Side-chain changes in a minibinder against an EFTu/EF1A C-terminal domain-containing protein

Target, from the translation elongation factor EFTu/EF1A C-terminal domain-containing protein of Flavivirga eckloniae: MLLIKKEIIGKEIRVNLDVNLIWSGNIETGITKIEDTGGFEKYSKATWEEIDYKETPDLILVKAKLKMRSTAEGGRQTGFTSGLRPNHVFEYENKRIKGTWIGDIQFEGQELIMPGEERIVTVRFLFHTPIEQYLTIGRKWWLHEGARCTGEVEIIEIKLPTTKSKLY

Starting binder, 72 residues with four helices: MSFFEKVLLYGHFSEENIDDVLDEYERALRDGDQDNDEGLLALVMLFDHVDQNGFEKKHKQRIFKLMREVLK

Folding the sequences together gives this model.
Amino acid sequence: MLLIKKEIIGKEIRVNLDVNLIWSGNIETGITKIEDTGGFEKYSKATWEEIDYKETPDLILVKAKLKMRSTAEGGRQTGFTSGLRPNHVFEYENKRIKGTWIGDIQFEGQELIMPGEERIVTVRFLFHTPIEQYLTIGRKWWLHEGARCTGEVEIIEIKLPTTKSKLY
Amino acid sequence: MSFFEKVLLYGHFSEENIDDVLDEYERALRDGDQDNDEGLLALVMLFDHVDQNGFEKKHKQRIFKLMREVLK
Repeated sequence: MLLIKKEIIGKEIRVNLDVNLIWSGNIETGITKIEDTGGFEKYSKATWEEIDYKETPDLILVKAKLKMRSTAEGGRQTGFTSGLRPNHVFEYENKRIKGTWIGDIQFEGQELIMPGEERIVTVRFLFHTPIEQYLTIGRKWWLHEGARCTGEVEIIEIKLPTTKSKLY
Repeated sequence: MSFFEKVLLYGHFSEENIDDVLDEYERALRDGDQDNDEGLLALVMLFDHVDQNGFEKKHKQRIFKLMREVLK
């Protein structure tokens, strides 16, 4: 189990996982810095894998055709393995992301999906009301890492769970 | 599933709902459904999210205020 430690030094909040500084933020300016991009990601991935092992019944399973933007088009520089959790964006307003969902991209095998590739995948979301409005066969949505659009996804099949998650 | 796990793994965040998410954070801490240490990680994730997606400054300010209260 990772040990979380936190401290305030002057106007700066610092957060550590074990001995690794992972985040700092200045209270007055709001400027932040991720110091160890691997530690936080590793913790979140392990938590995700634990939930999947327990077969939670409140996940929406969306079978979808994934089209990754190529690096030349502004997509990712590298490929990714099954389990990536980008931001999922269904709507924009004034060219800004209107809201995001988090969900993982699942596919079989040990291979990477590379920038520019197309692949059939399953994307898993928690079931709650705001996302259902978008869940229609043929509906497209976009993948983001921050402001960077990294690909698009088109719904082929939807499997709704029998229970509804109560995130809010 | 704890508040931290929900935020980390399955969150949905927008300008319209971020205050409701932070209200749920406060409820979870008050009711004992989220400890302070994992709650702080959730606040870090939310802060980075609102910053990356250009939410209004007031949301970052609210998150920082909550962080300081957790550290008391």

The target site spans a helical stretch (K42, W48, I51), strands (I4, K6, W23, W101, I102, F125), loops (L59, T100, L126) and the C-terminal tail (K166 to Y168). All structures, and all gains, losses and neutral effects, are computational estimates rather than measurements. Each variant is made from the best design so far, called the parent.

The first change is L9R, in binder helix 1. The starting design has no reliable pose, so L9 has no assignable contacts. Next to the parent, the L9R variant is predicted to bind the target worse, and it is dropped. Its pose is also uncertain, leaving no contacts to explain the result.

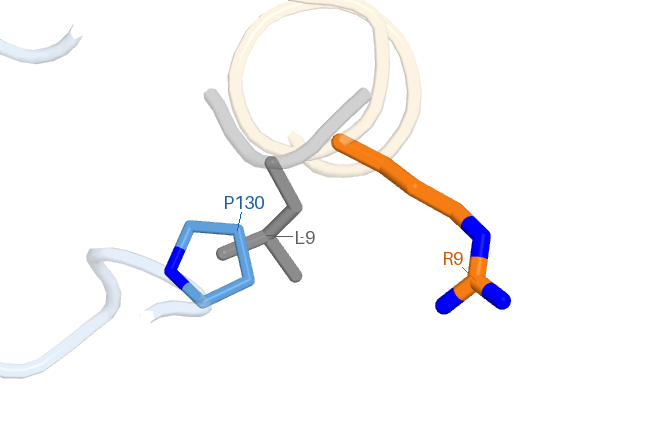
L9R near target P130, with the old binder laid onto the new pose; in close-ups the old side chain is gray, the new one orange and target residues blue. In every panel, a dashed line is a polar contact in that particular model; some don't hold up in repeat predictions, and the text doesn't count them.

Y10F removes the hydroxyl from the neighboring binder residue, which likewise has no defined partners. For this variant, the modelled interface binds far better, and it becomes the parent. A credible pose appears, with F10 against target W48, L59, F125 and L126. This nonpolar patch probably suits a bare ring, whereas a buried hydroxyl would give up water without gaining a partner.

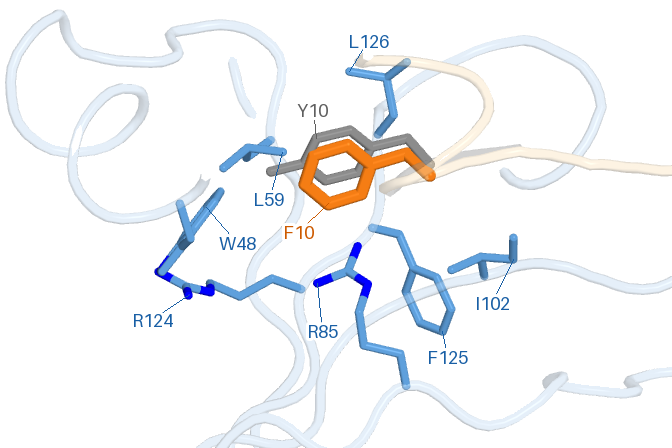
Y10F with target W48, L59, F125 and L126.

E38L, in binder helix 3, replaces a glutamate that lies against target Y43 and hydrogen bonds to it. Predicted affinity after E38L stands above that of the parent, and the change is kept. L38 only grazes target T47, but binder E5 now meets target I51, binder L9 meets target W48, and binder E15 forms a salt bridge with target R96. The benefit may come from the binder settling differently, more than from the leucine's own contact.

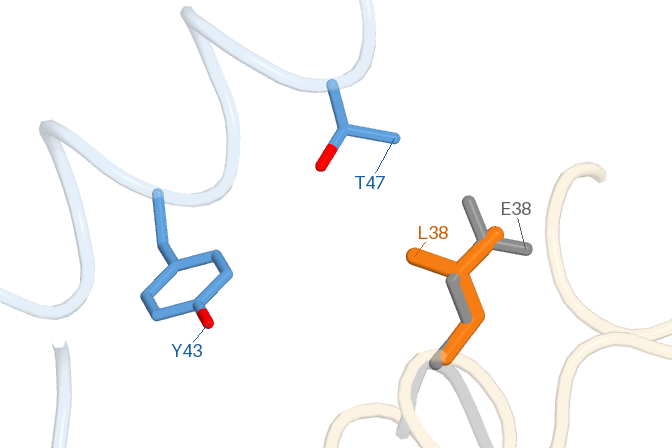
E38L with target Y43 and T47.

F10Q+E24H alters binder F10, which rests on target L59, F125 and L126, and helix 2 residue E24, which brushes target Y168. Once the pair is introduced, the design is predicted to be a far weaker binder, and it is discarded. The pose becomes unreliable. A polar amide in the hydrophobic patch is a plausible cause, although E24H may contribute.

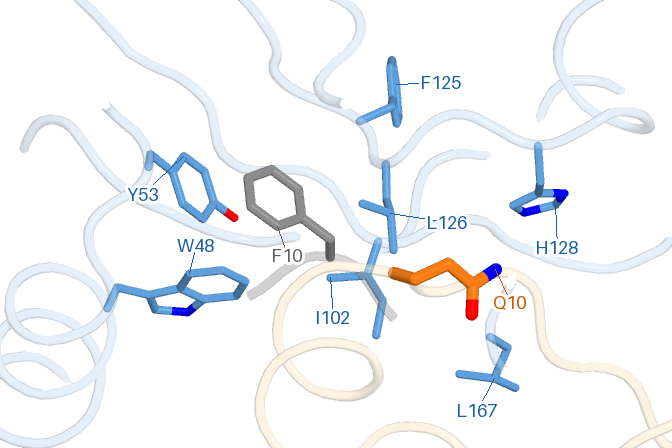
F10Q with target W48, I102, F125 and L126.

L40I changes a helix 3 leucine in contact with target K6 and V15. Under L40I, computed affinity is essentially unmoved, and the parent stays. I40 keeps those partners and adds target I4. Elsewhere, binder F47 and R68 gain contacts, while binder D37 loses its salt bridge to target K6 and binder M67 leaves target I13. Either aliphatic shape seems to fit, with gains and losses balancing.

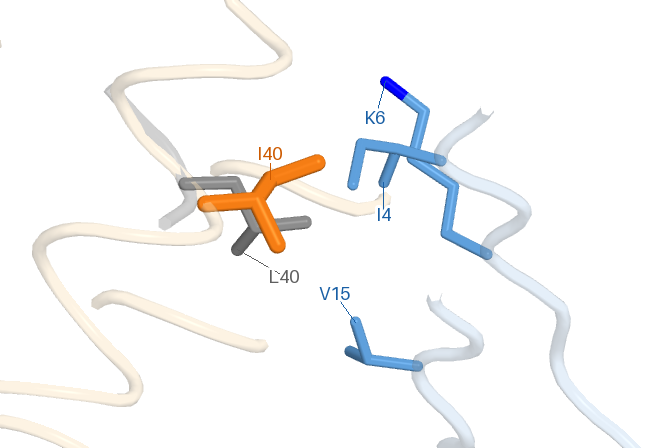
L40I with target I4, K6 and V15.

S14P falls in the loop after binder helix 1, where the serine lightly contacts target G99. All told, the S14P variant is expected to bind the target far more weakly, and it is not kept. No dependable pose remains. Proline restricts the backbone and lacks an amide hydrogen, so it may distort the loop even though the serine touches little.

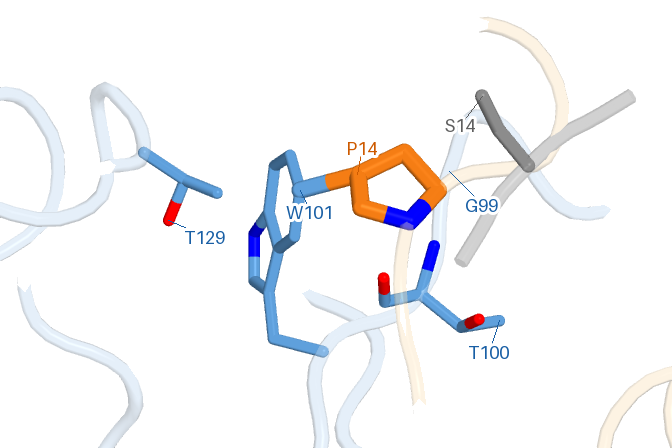
S14P with target G99, T100 and W101.

E5F replaces the helix 1 glutamate lying against target I51. Next to the parent, this variant binds far worse in the prediction and is set aside. F5 still touches I51, and binder M1 reaches target T56. However, binder K6 loses target L126, binder F10 loses target F125, and binder F64 loses target I13. The rigid, bulky ring may shift the helix off its seat.

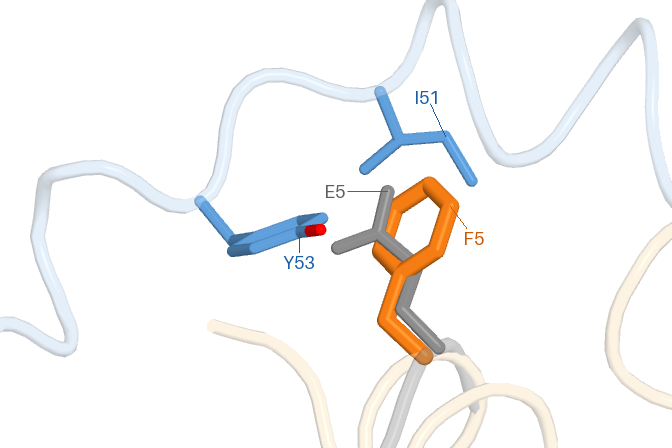
E5F with target I51 and Y53.

F3H+L41M changes binder F3, which leans on target Y168, and binder L41, which contacts target F40 and Y43. For this variant, the interface is computed to bind far worse, so neither change is retained. M41 keeps the leucine's partners, while H3 only skims target L167 and Y168. Despite some new contacts elsewhere, the binder loses its E5 contact and E15 salt bridge. Poorer packing on the target's tail could be responsible, but the changes are not separated.

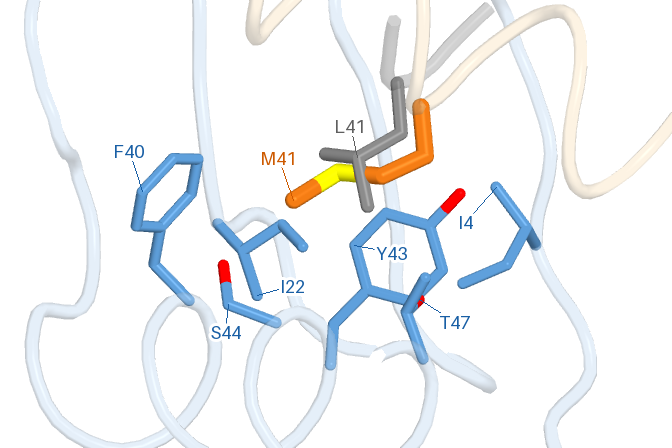
L41M with target F40 and Y43.

E5M again replaces the binder glutamate beside target I51. Predicted affinity after E5M stands about level with that of the parent, which is retained. M5 touches target T47 and I51, and binder K6 and H12 gain contacts, but the binder's E15 salt bridge is lost. A flexible chain apparently fits where the ring does not, although added hydrophobicity brings no clear benefit.

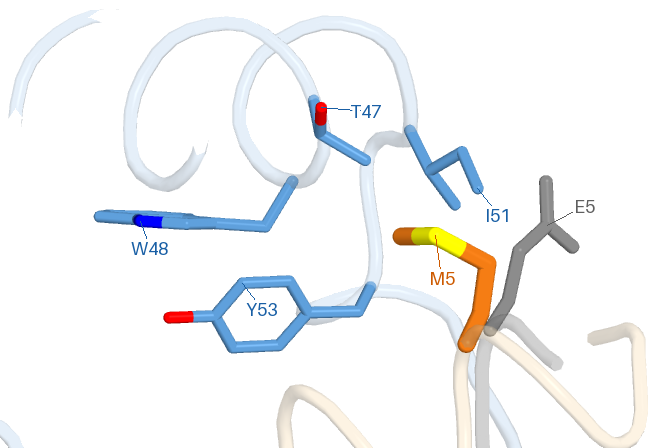
E5M with target T47 and I51.

L8Q alters a helix 1 leucine in slight contact with target T47 and I102. Once L8Q is introduced, the design becomes a weaker binder in the model, and the change is dropped. Q8 grazes only I102; binder M1 gains target I51, and the binder's E15 salt bridge disappears. An amide may be costly so near a nonpolar surface, though these faint contacts explain little.

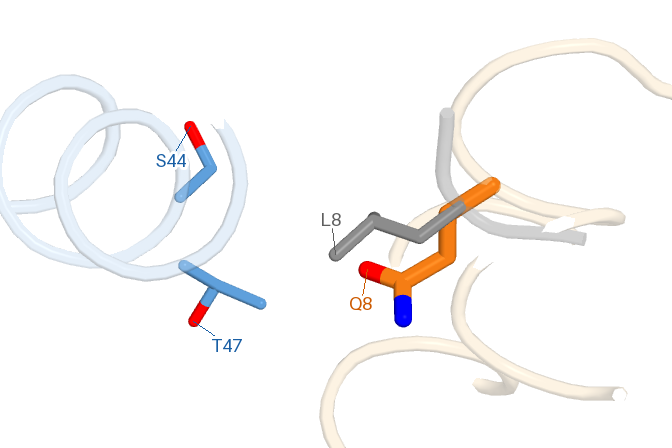
L8Q with target S44 and T47.

I18F+F64L combines helix 2 residue I18, which has no persistent target contact, with helix 4 residue F64, which covers target I13, G25, N26, I27, G30 and T32. Under this pair, predicted affinity moves upward, and the variant becomes the parent. F18 also lacks a lasting contact, and L64 retains only G30. Binder M1 gains target I51, while the binder's E15 salt bridge is lost. These contacts do not explain the improvement, and neither change can be credited alone.

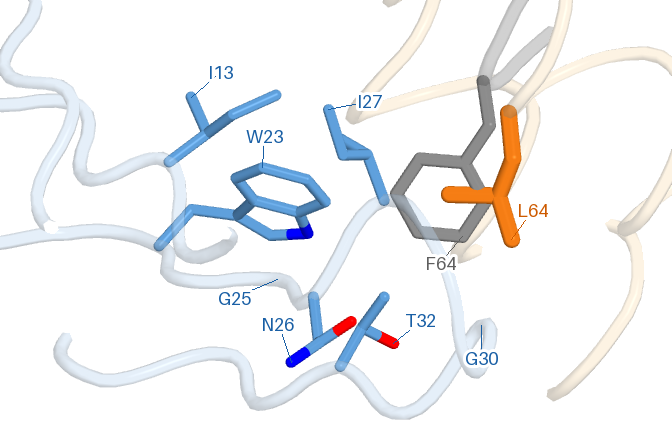
F64L with target I13, N26, I27, G30 and T32.

F10Y+H12G changes binder F10, which sits on target W48, L59, F125 and L126 and hydrogen bonds through its backbone to target H128. It also changes binder loop residue H12, which lies against target W101 and H128 and hydrogen bonds with target T100 and Y168. All told, the variant is predicted to bind far more weakly and is discarded. Y10 now touches target P130 instead, G12 makes just a backbone bond to T100, and binder M1, E5 and L9 lose contacts. Restoring the hydroxyl and removing the imidazole may both unseat this segment.

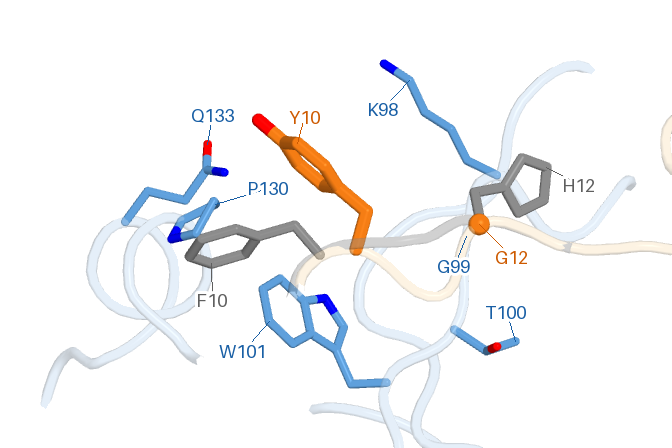
F10Y+H12G with target T100, W101 and P130, the old binder laid onto the new pose.

E5R reverses the charge of the binder residue next to target I51. Relative to the parent, the E5R variant is modelled to bind better, and it is carried forward. R5 hydrogen bonds to the I51 backbone and lies along target K54, despite their like charges. Binder L8 gains I51 as binder M1 leaves it, binder V44 meets target I22, and binder D48 forms a salt bridge with target K42. Arginine probably helps by pairing flexibility with a donor for the backbone carbonyl, which glutamate, methionine and phenylalanine side chains lack.

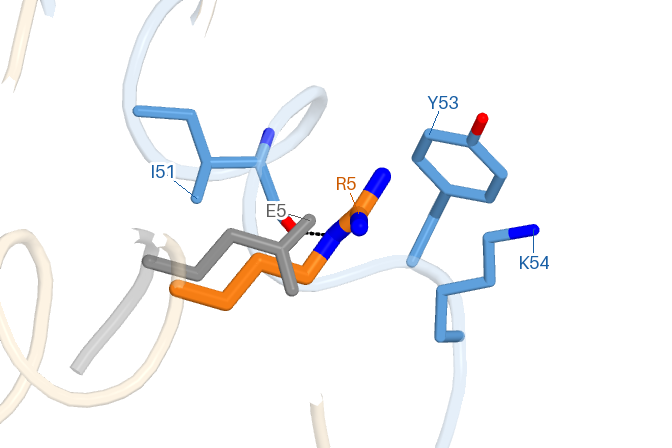
E5R with target I51, Y53 and K54.

K6L replaces a helix 1 lysine that hydrogen bonds to the backbone of target K166 and rests against target L167. For the K6L variant, the predicted interface binds far worse, and the lysine stays. The binder can no longer be placed with confidence. Leucine is shorter and its side chain cannot donate that bond, which may release the target's tail.

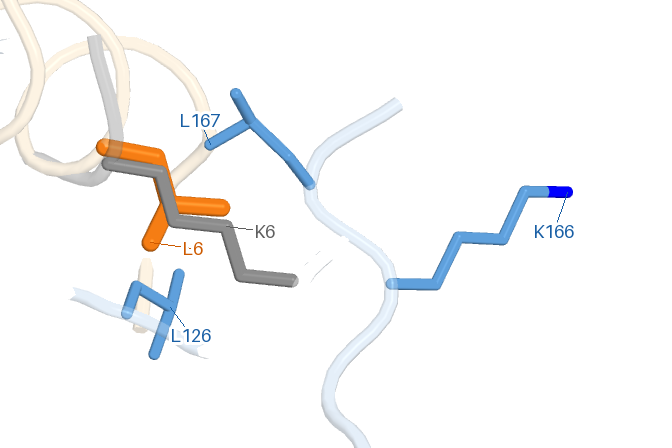
K6L with target L126, K166 and L167, the variant laid onto the earlier design's pose.

F13T+V21W changes binder loop residue F13, which pairs backbone to backbone with target T100, and helix 2 residue V21, which contacts target Y168. Computed affinity after the pair stands far below that of the parent, and both changes are dropped. The pose is again uncertain. Threonine could leave the loop unsupported, or tryptophan could crowd Y168; this variant cannot distinguish the two.

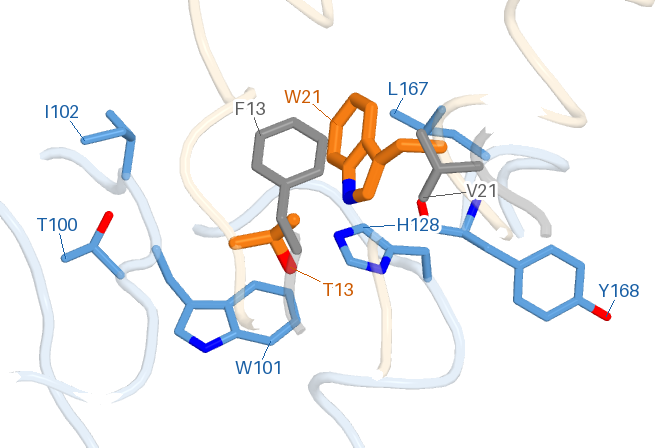
F13T+V21W with target T100, W101 and Y168.

H12Q replaces the binder histidine that touches target W101, bonds to the backbone of target T100, and bonds through its own backbone to target Y168. Once H12Q is introduced, the design is expected to be a far weaker binder, and the parent stands. Q12 keeps W101 but neither hydrogen bond, and binder M1, L8 and F10 lose contacts. As the glycine variant also suggests, the imidazole may hold the loop in register.

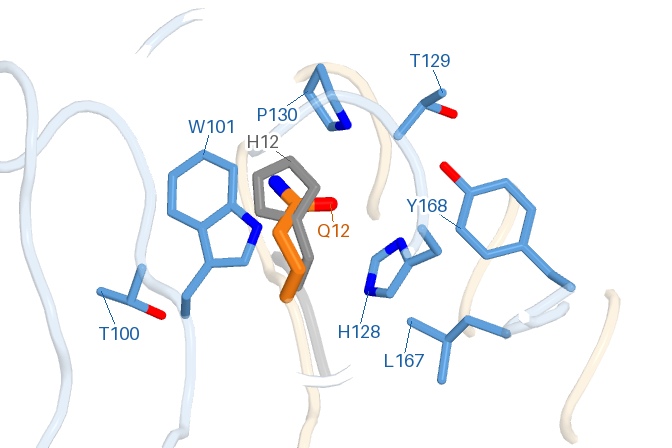
H12Q with target T100, W101 and Y168.

V7E puts a charge in helix 1, where the valine just reaches target I102. Under V7E, predicted affinity moves downward, and the change is not kept. E7 still grazes I102, and binder R5, L9 and F10 gain contacts near target T47 and W48. However, binder R5 loses its bond to target I51, binder M1 its bond to target E55, and binder F3 its contact with target Y168. A carboxylate near nonpolar surface may displace the helix.

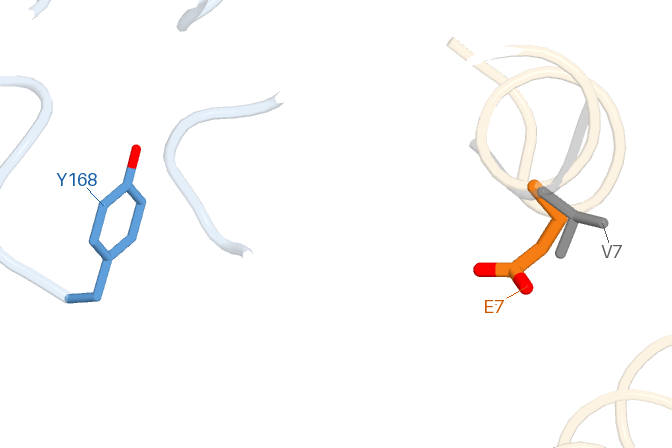
V7E with target Y168.

The best design carries E5R+Y10F+I18F+E38L+F64L. It has a confidently modelled interface and is predicted to bind far better than the start.

Final binder: MSFFRKVLLFGHFSEENFDDVLDEYERALRDGDQDNDLGLLALVMLFDHVDQNGFEKKHKQRILKLMREVLK

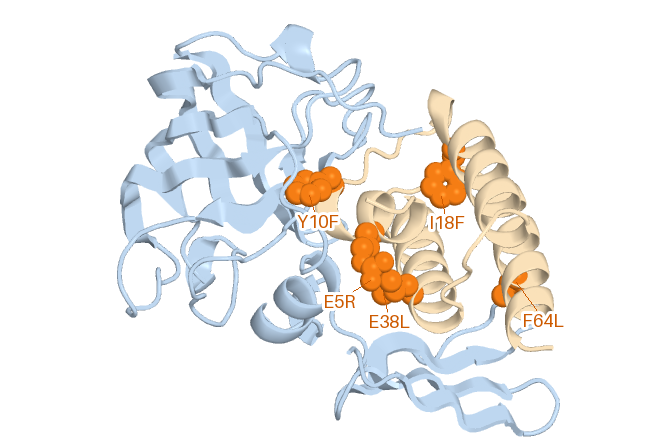
The final complex, with the target pale blue, the binder pale orange and side chains that differ from the start as orange spheres.

The predictions favor an interface built around binder helix 1 and the following loop. Position 10 calls for a nonpolar ring against target L59, F125 and L126, with L9 beside it on target W48 and I51. Long hydrogen-bond donors suit positions 5 and 6, where arginine and lysine reach the backbones of target I51 and K166. Histidine is preferred at 12, in a loop whose G11 and F13 pair with the backbones of target I102 and T100.

Binder helices 3 and 4 extend the modelled interface, with V44, F47, L64 and M67 around target W23, and D37 and D48 forming salt bridges to target K6 and K42. Position 38 favors leucine over glutamate, and 40 accepts leucine or isoleucine. F18 and L64 are supported only as a pair.

The predictions disfavor polar or charged replacements at binder positions 7 to 10, phenylalanine at 5, leucine at 6, glutamine at 12 and proline at 14. Extra hydrophobic contact alone is a poor guide, since this target appears to reward nonpolar packing that leaves the nearby hydrogen bonds to its backbone intact.